User: What surface does this nanobody cover on its target, an ABM domain-containing protein from Actinomycetota?

Target: MMATQVVRHFSSAVDPSDVDRVRRLFLEDVRPAFAGLPGCLGIELLINVTSNAGGLVDGMAMSRWESREAMDDALASRGVQEALVRITQFLRQEPVTRTFEVTA

Starting binder: QVQLVEYGGGSVQAGGYLRLSCVASGSTKYIYTMGWYRQAPGKERELVASISKLGRTNYADSVKGRFTISRDNAKNTVYLQMNSLKPEDTAVYYCAAILIFTDRVNYWGQGTQVTVSS

Structure prediction before any mutation:
Amino acid sequence: MMATQVVRHFSSAVDPSDVDRVRRLFLEDVRPAFAGLPGCLGIELLINVTSNAGGLVDGMAMSRWESREAMDDALASRGVQEALVRITQFLRQEPVTRTFEVTA
Amino acid sequence: QVQLVEYGGGSVQAGGYLRLSCVASGSTKYIYTMGWYRQAPGKERELVASISKLGRTNYADSVKGRFTISRDNAKNTVYLQMNSLKPEDTAVYYCAAILIFTDRVNYWGQGTQVTVSS
């Protein structure tokens, strides 16, 4: 029985002055940590271009996985946690996470 | 790679007070949310209170106004002040730690008994 693919959204906001630094950390640390993991189909950093309020820049890390189990294992792994902890210092809003099954 | 040790459990009369603490050791820099769950005999483990690294708290409805969670990030310690205790609060209280970006409790303490006598 093949597992259903999932997509994970991790949303928060950062100061405008930190955007380039966060983008660099994503490219140098986050994406490489995800790229080699079993079941990871990719990860992207997105910036909200339609609505940014309160003087902050809204963003989201979006990743896709072969299964929920692959995602759960990867997110708890040492390499991913090491990369992600570097991002947390820039978060100005409590992060919101959502996980979706790919049904169509 | 994370150990959680609870302190402060015990027996008190209804209306009394207890303060629980939980000290995290090991790979603590990856912990984002810490909290307390409890399990009474014959019941499922339930969230009591949680606090994120940024200070956001959540409480079970049954304890709002009576319990207060707080956190000292420098000491990797979370506290639960339990006031106006009721017999219904009798349970084993477990410290919990959640890593950033995960959807589940990743580490549990061994638990500490809280008993509230009428």

Reply: It covers a helical patch that includes Leu75, Gln81 and Thr88, strand residues such as Arg8, Phe10 and Pro95, and a loop carrying Glu94. Numbering is sequential along each chain, with no antibody scheme. Nothing here is measured in a lab: structures and outcomes alike are computed.

User: How does binding shift, if at all, with R56N?

Reply: Predicted binding hardly shifts, so Arg56 stays. In CDR2, arginine and asparagine both rest against the target's Glu94, suggesting that a positive charge adds little here.

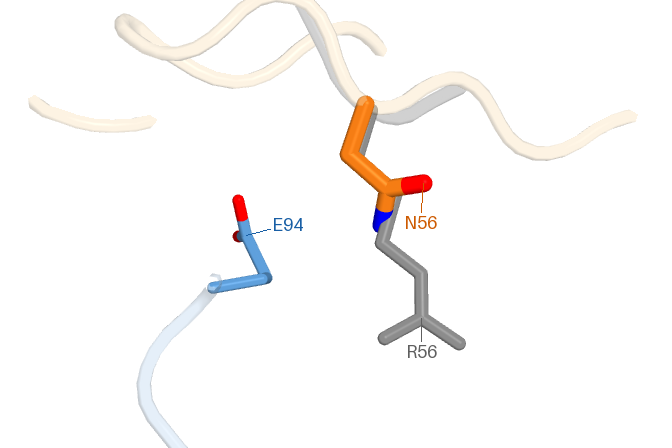
R56N beside the target's Glu94, with the old side chain gray, the new one orange and target residues blue. In every panel, a dashed line is a polar contact in that particular model; a bond that most other predictions lack is treated as absent in the text.

User: Does the F101M mutant show enhanced affinity?

Reply: Yes, predicted affinity is enhanced, making this the best design so far. Both residues at this CDR3 position form a backbone hydrogen bond to the target's Arg8 and pack against its Phe10 and Leu84. Flexible methionine may fit that hydrophobic patch more comfortably than a rigid ring.

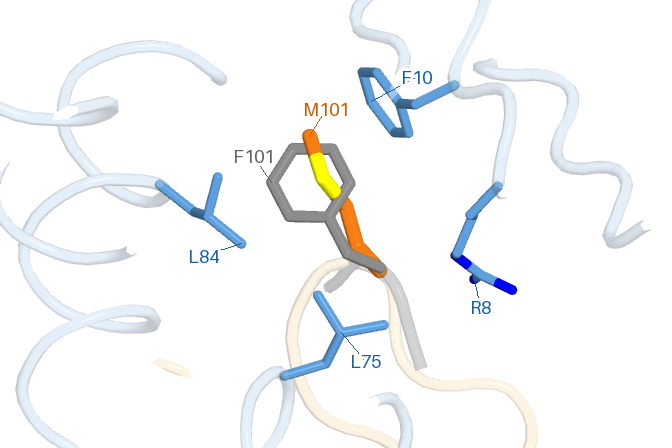
F101M among the target's Arg8, Phe10, Leu75 and Leu84.

User: Would R56S together with D103N be worth keeping?

Reply: Yes, predicted binding improves, and both are carried forward. Ser56 still lies against the target's Glu94. In CDR3, Asp103's salt bridge to the target's Arg8 gives way to a hydrogen bond from Asn103 to the target's Thr97. Removing the charge might ease repulsion from the target's nearby Asp72, but neither change can take the credit alone.

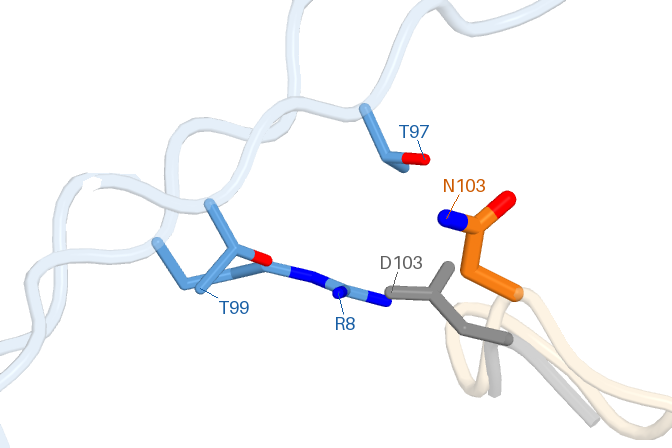
D103N with the target's Arg8, Thr97 and Thr99.

User: Good or bad for binding: L54T?

Reply: Bad, by prediction, so Leu54 stays. This CDR2 leucine grazes the target's Leu91, Gln93, Glu94 and Pro95, whereas threonine only brushes Glu94. Even light coverage of that stretch may count.

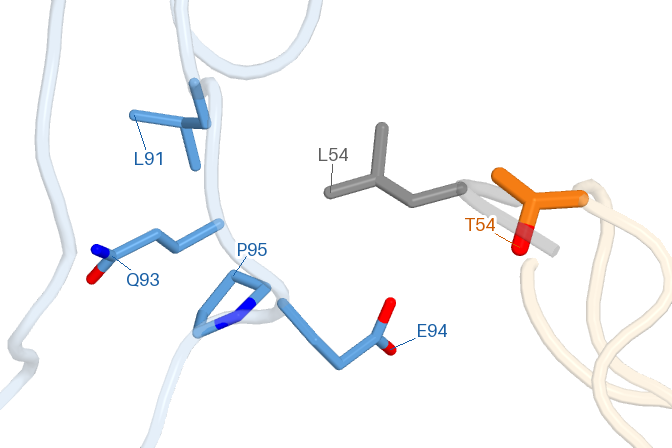
L54T near the target's Leu91, Gln93, Glu94 and Pro95.

User: Suppose N103M goes in. What happens to binding?

Reply: Predicted binding drops sharply, so Asn103 stays. Methionine loses the hydrogen bond to the target's Thr97 and makes only glancing contact with its Arg8. The binder's Ile100 also trades the target's Val85 for Phe10. A compact polar residue seems to suit these polar neighbours better.

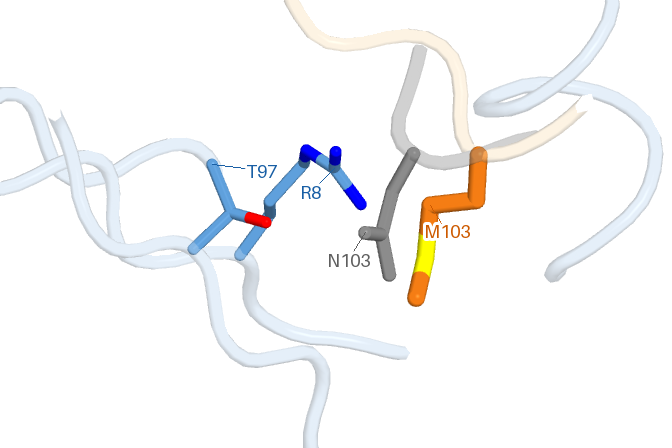
N103M with the target's Arg8 and Thr97.

User: Which way does binding move with Y32S?

Reply: Downward in the prediction, so it is not kept. Tyr32, in CDR1, hydrogen-bonds to the target's Glu94 and packs against Glu94 and Pro95. Serine makes no lasting contact, probably because it cannot reach, and small gains elsewhere do not compensate.

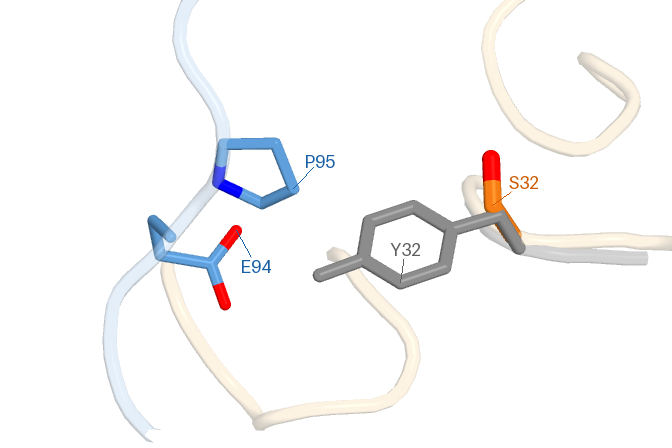
Y32S beside the target's Glu94 and Pro95.

User: Does Y30L raise affinity over the best design so far?

Reply: No, predicted affinity is diminished, and it is set aside. Tyr30, in CDR1, lies against the target's Gln81, Glu82 and Val85 and hydrogen-bonds to Glu82. Leucine keeps only the packing against Gln81 and Glu82. Contacts also shift in all three binder loops, so the cause is hard to place.

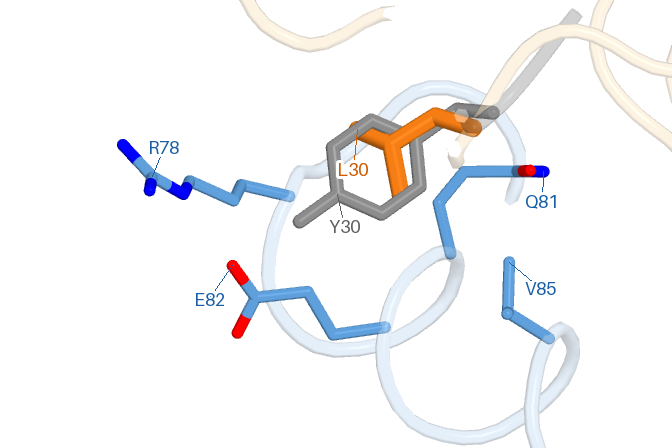
Y30L near the target's Arg78, Gln81, Glu82 and Val85.

User: Would Y32F be worth adopting?

Reply: Not especially; predicted binding barely changes, and tyrosine stays. Phenylalanine gives up the target's Glu94, hydrogen bond included, but still packs against Pro95. That suggests the ring matters more than the hydroxyl.

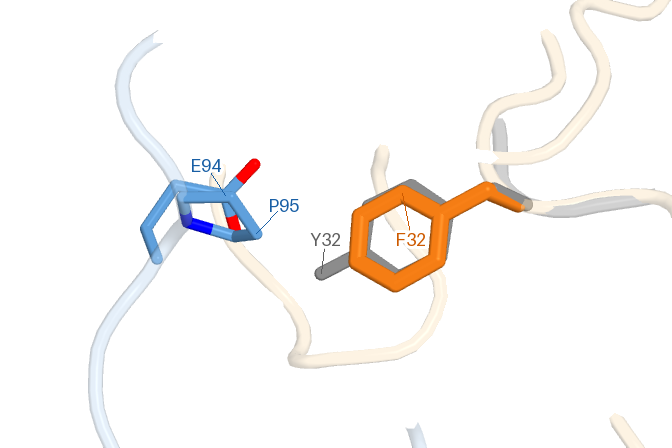
Y32F beside the target's Glu94 and Pro95.

User: Is S56A good or bad for binding?

Reply: Neither, by prediction, so serine stays. Alanine touches the target's Glu94 as serine does, so this hydroxyl also looks dispensable.

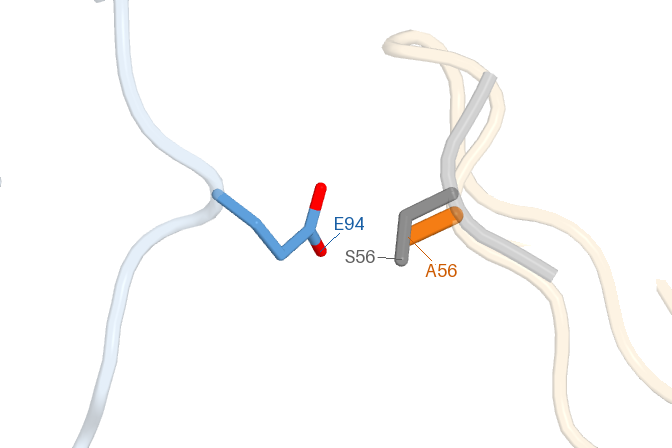
S56A beside the target's Glu94.

User: What happens to binding with Y32G?

Reply: Predicted binding falls steeply, and the mutant is discarded. No reliable bound arrangement emerges, so its contacts cannot be read. Glycine removes the ring that meets the target's Glu94 and Pro95, and may also loosen CDR1.

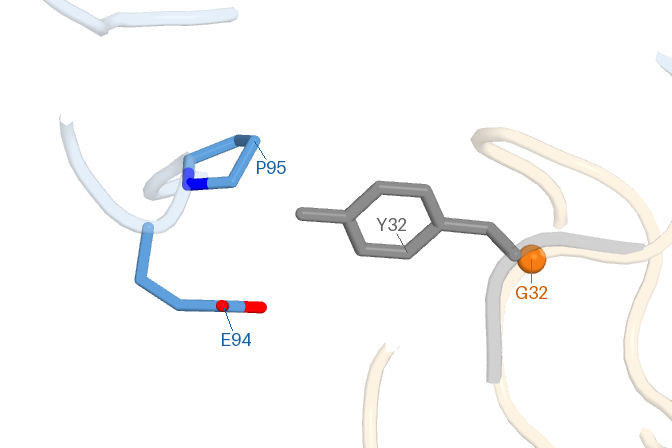
Y32G with the target's Glu94 and Pro95.

User: Does binding shift with Y32H?

Reply: It is predicted to shift downward, so Tyr32 remains. Histidine keeps the hydrogen bond to the target's Glu94 and the contact with Pro95, but no longer packs against Glu94. The binder's Ile100 also loses the target's Thr88. Given the phenylalanine result, a larger, more hydrophobic ring seems to matter more than that bond.

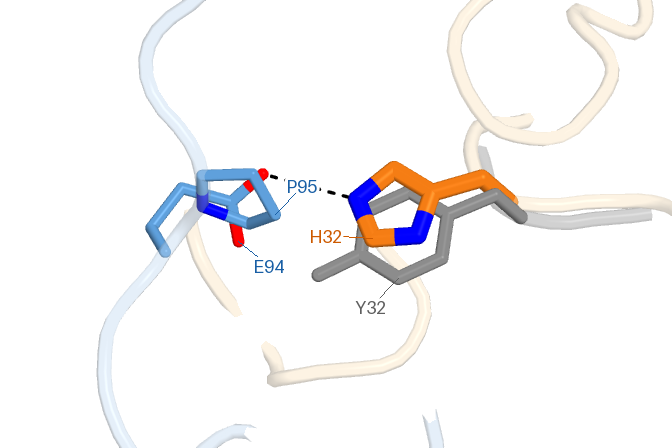
Y32H beside the target's Glu94 and Pro95.

User: Does going back with M101F enhance affinity?

Reply: No, predicted affinity is diminished, so methionine stays. Phenylalanine keeps methionine's contacts and adds the target's Thr88, Leu91 and Pro95, but the binder's Tyr32 loses its packing on Pro95. The two rings may compete for space, so touching more of the target need not help.

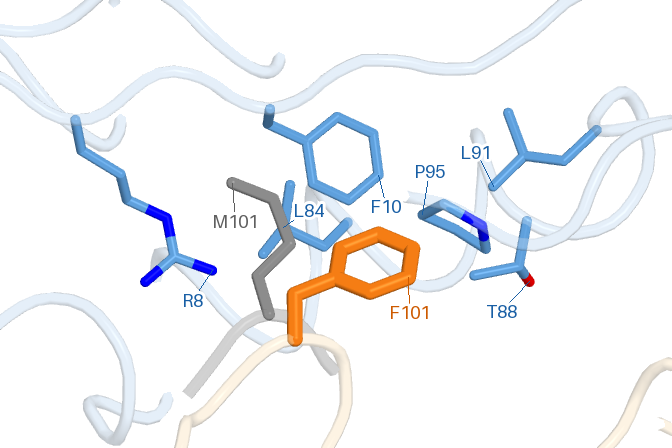
M101F among the target's Arg8, Phe10, Leu84, Thr88, Leu91 and Pro95.

User: Would S52T be worth keeping?

Reply: Not especially; predicted binding is about level, so Ser52 stays. Threonine preserves this CDR2 hydrogen bond to the target's Glu94 and adds packing there. The binder's Leu54 and Ser56 also gain contacts with Glu94 while Tyr32 stops packing against it, which may amount to an even trade.

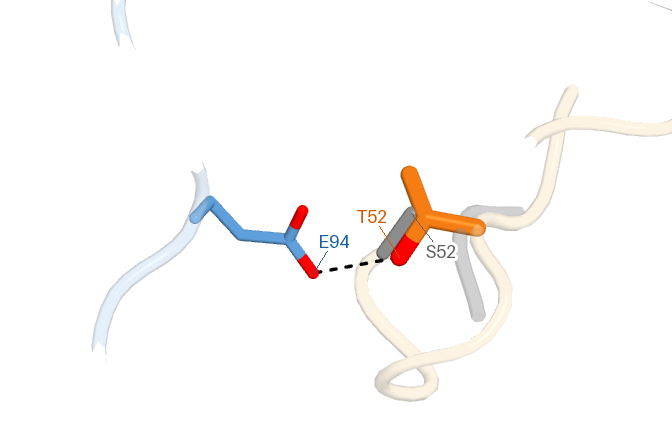
S52T beside the target's Glu94.

User: Good or bad for binding: S56K?

Reply: Neither, in the prediction, and it is not adopted. Lysine rests against the target's Glu94 like serine, with no salt bridge appearing. This position seems indifferent to positive charge.

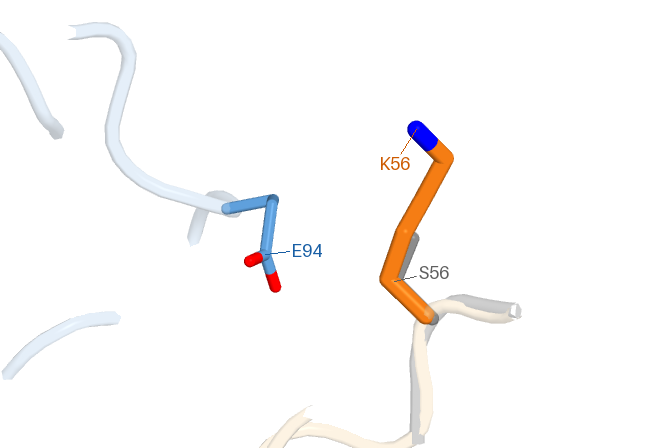
S56K beside the target's Glu94.

User: Suppose Y30S is introduced. What does binding do?

Reply: Predicted binding increases, giving a new best design so far. Serine keeps only the target's Gln81, giving up Glu82 and Val85. The binder's Lys29 now covers Val85, and Leu54 settles against the target's Gln93 and Glu94, although Tyr32 no longer packs against Glu94. A small residue may let the loops reseat in a way that leucine does not.

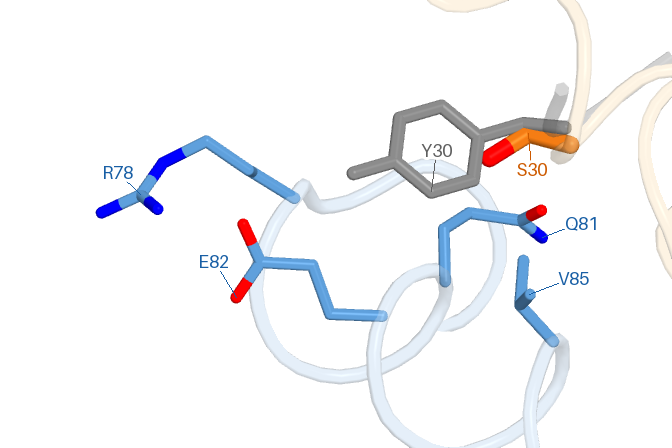
Y30S near the target's Arg78, Gln81, Glu82 and Val85.

User: How does binding shift, if at all, with I100D?

Reply: It shifts far downward in the prediction, so isoleucine stays. Ile100, in CDR3, makes a backbone hydrogen bond to the target's Gln81 and packs against Leu84, Val85 and Thr88. With aspartate, no dependable complex is modelled, plausibly because burying a charge against that largely hydrophobic helix face is costly.

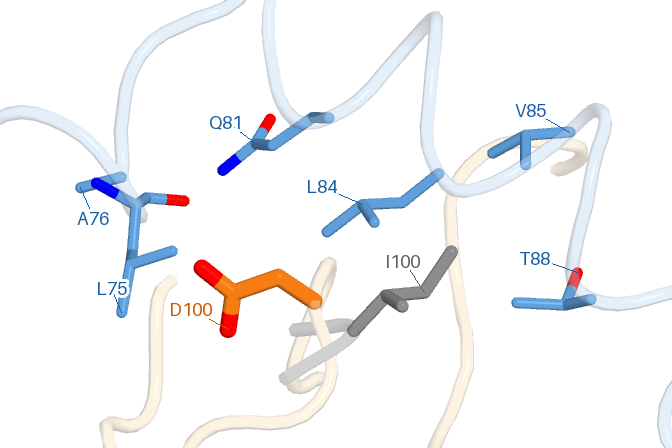
I100D among the target's Leu75, Ala76, Gln81, Leu84, Val85 and Thr88.

User: With Ser30 now in place, does S52T enhance affinity?

Reply: No, predicted affinity is comparable, so Ser52 stays. Threonine again keeps the hydrogen bond to the target's Glu94 and adds packing, and the binder's Ser56 bonds to Glu94 too. The binder's Asn103, however, stops packing against the target's Thr97. Either small hydroxyl residue appears to serve.

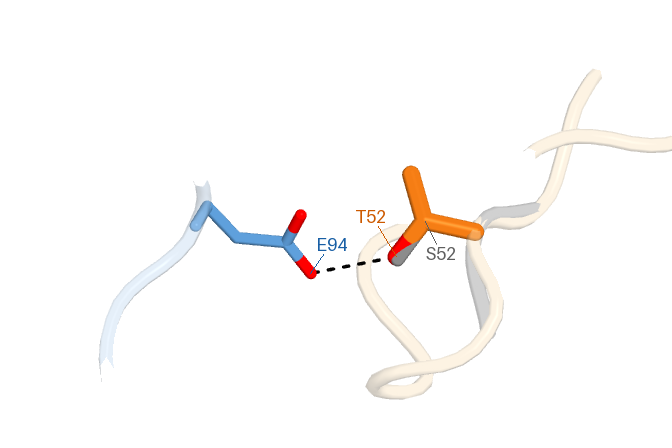
S52T with the target's Glu94.

User: Which design is best overall?

Reply: The one carrying Y30S, R56S, F101M and D103N. It is predicted to bind far better than the start, with moderate confidence in the modelled interface.

Final binder: QVQLVEYGGGSVQAGGYLRLSCVASGSTKSIYTMGWYRQAPGKERELVASISKLGSTNYADSVKGRFTISRDNAKNTVYLQMNSLKPEDTAVYYCAAILIMTNRVNYWGQGTQVTVSS

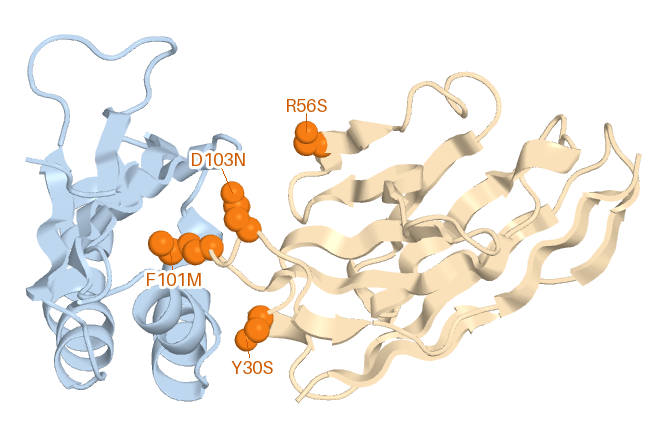
The whole final complex, with the target pale blue, the binder pale orange and side chains that differ from the start as orange spheres.

User: What does this target want from a binder?

Reply: The predictions favor a hydrophobic centre in CDR3: isoleucine at binder position 100 against the target's Leu84, Val85 and Thr88, and methionine at 101 against its Phe10 and Leu84. Backbone hydrogen bonds from these two reach the target's Gln81 and Arg8. Beside them, a polar asparagine at 103 meets the target's Thr97.

Around the target's Glu94 and Pro95, they favor tyrosine or phenylalanine at binder position 32, serine or threonine at 52, and leucine at 54. Position 30 does best with a small serine, while 56 tolerates varied side chains.

They argue against aspartate at 100, phenylalanine at 101, methionine at 103, threonine at 54, leucine at 30, and histidine, serine or especially glycine at 32.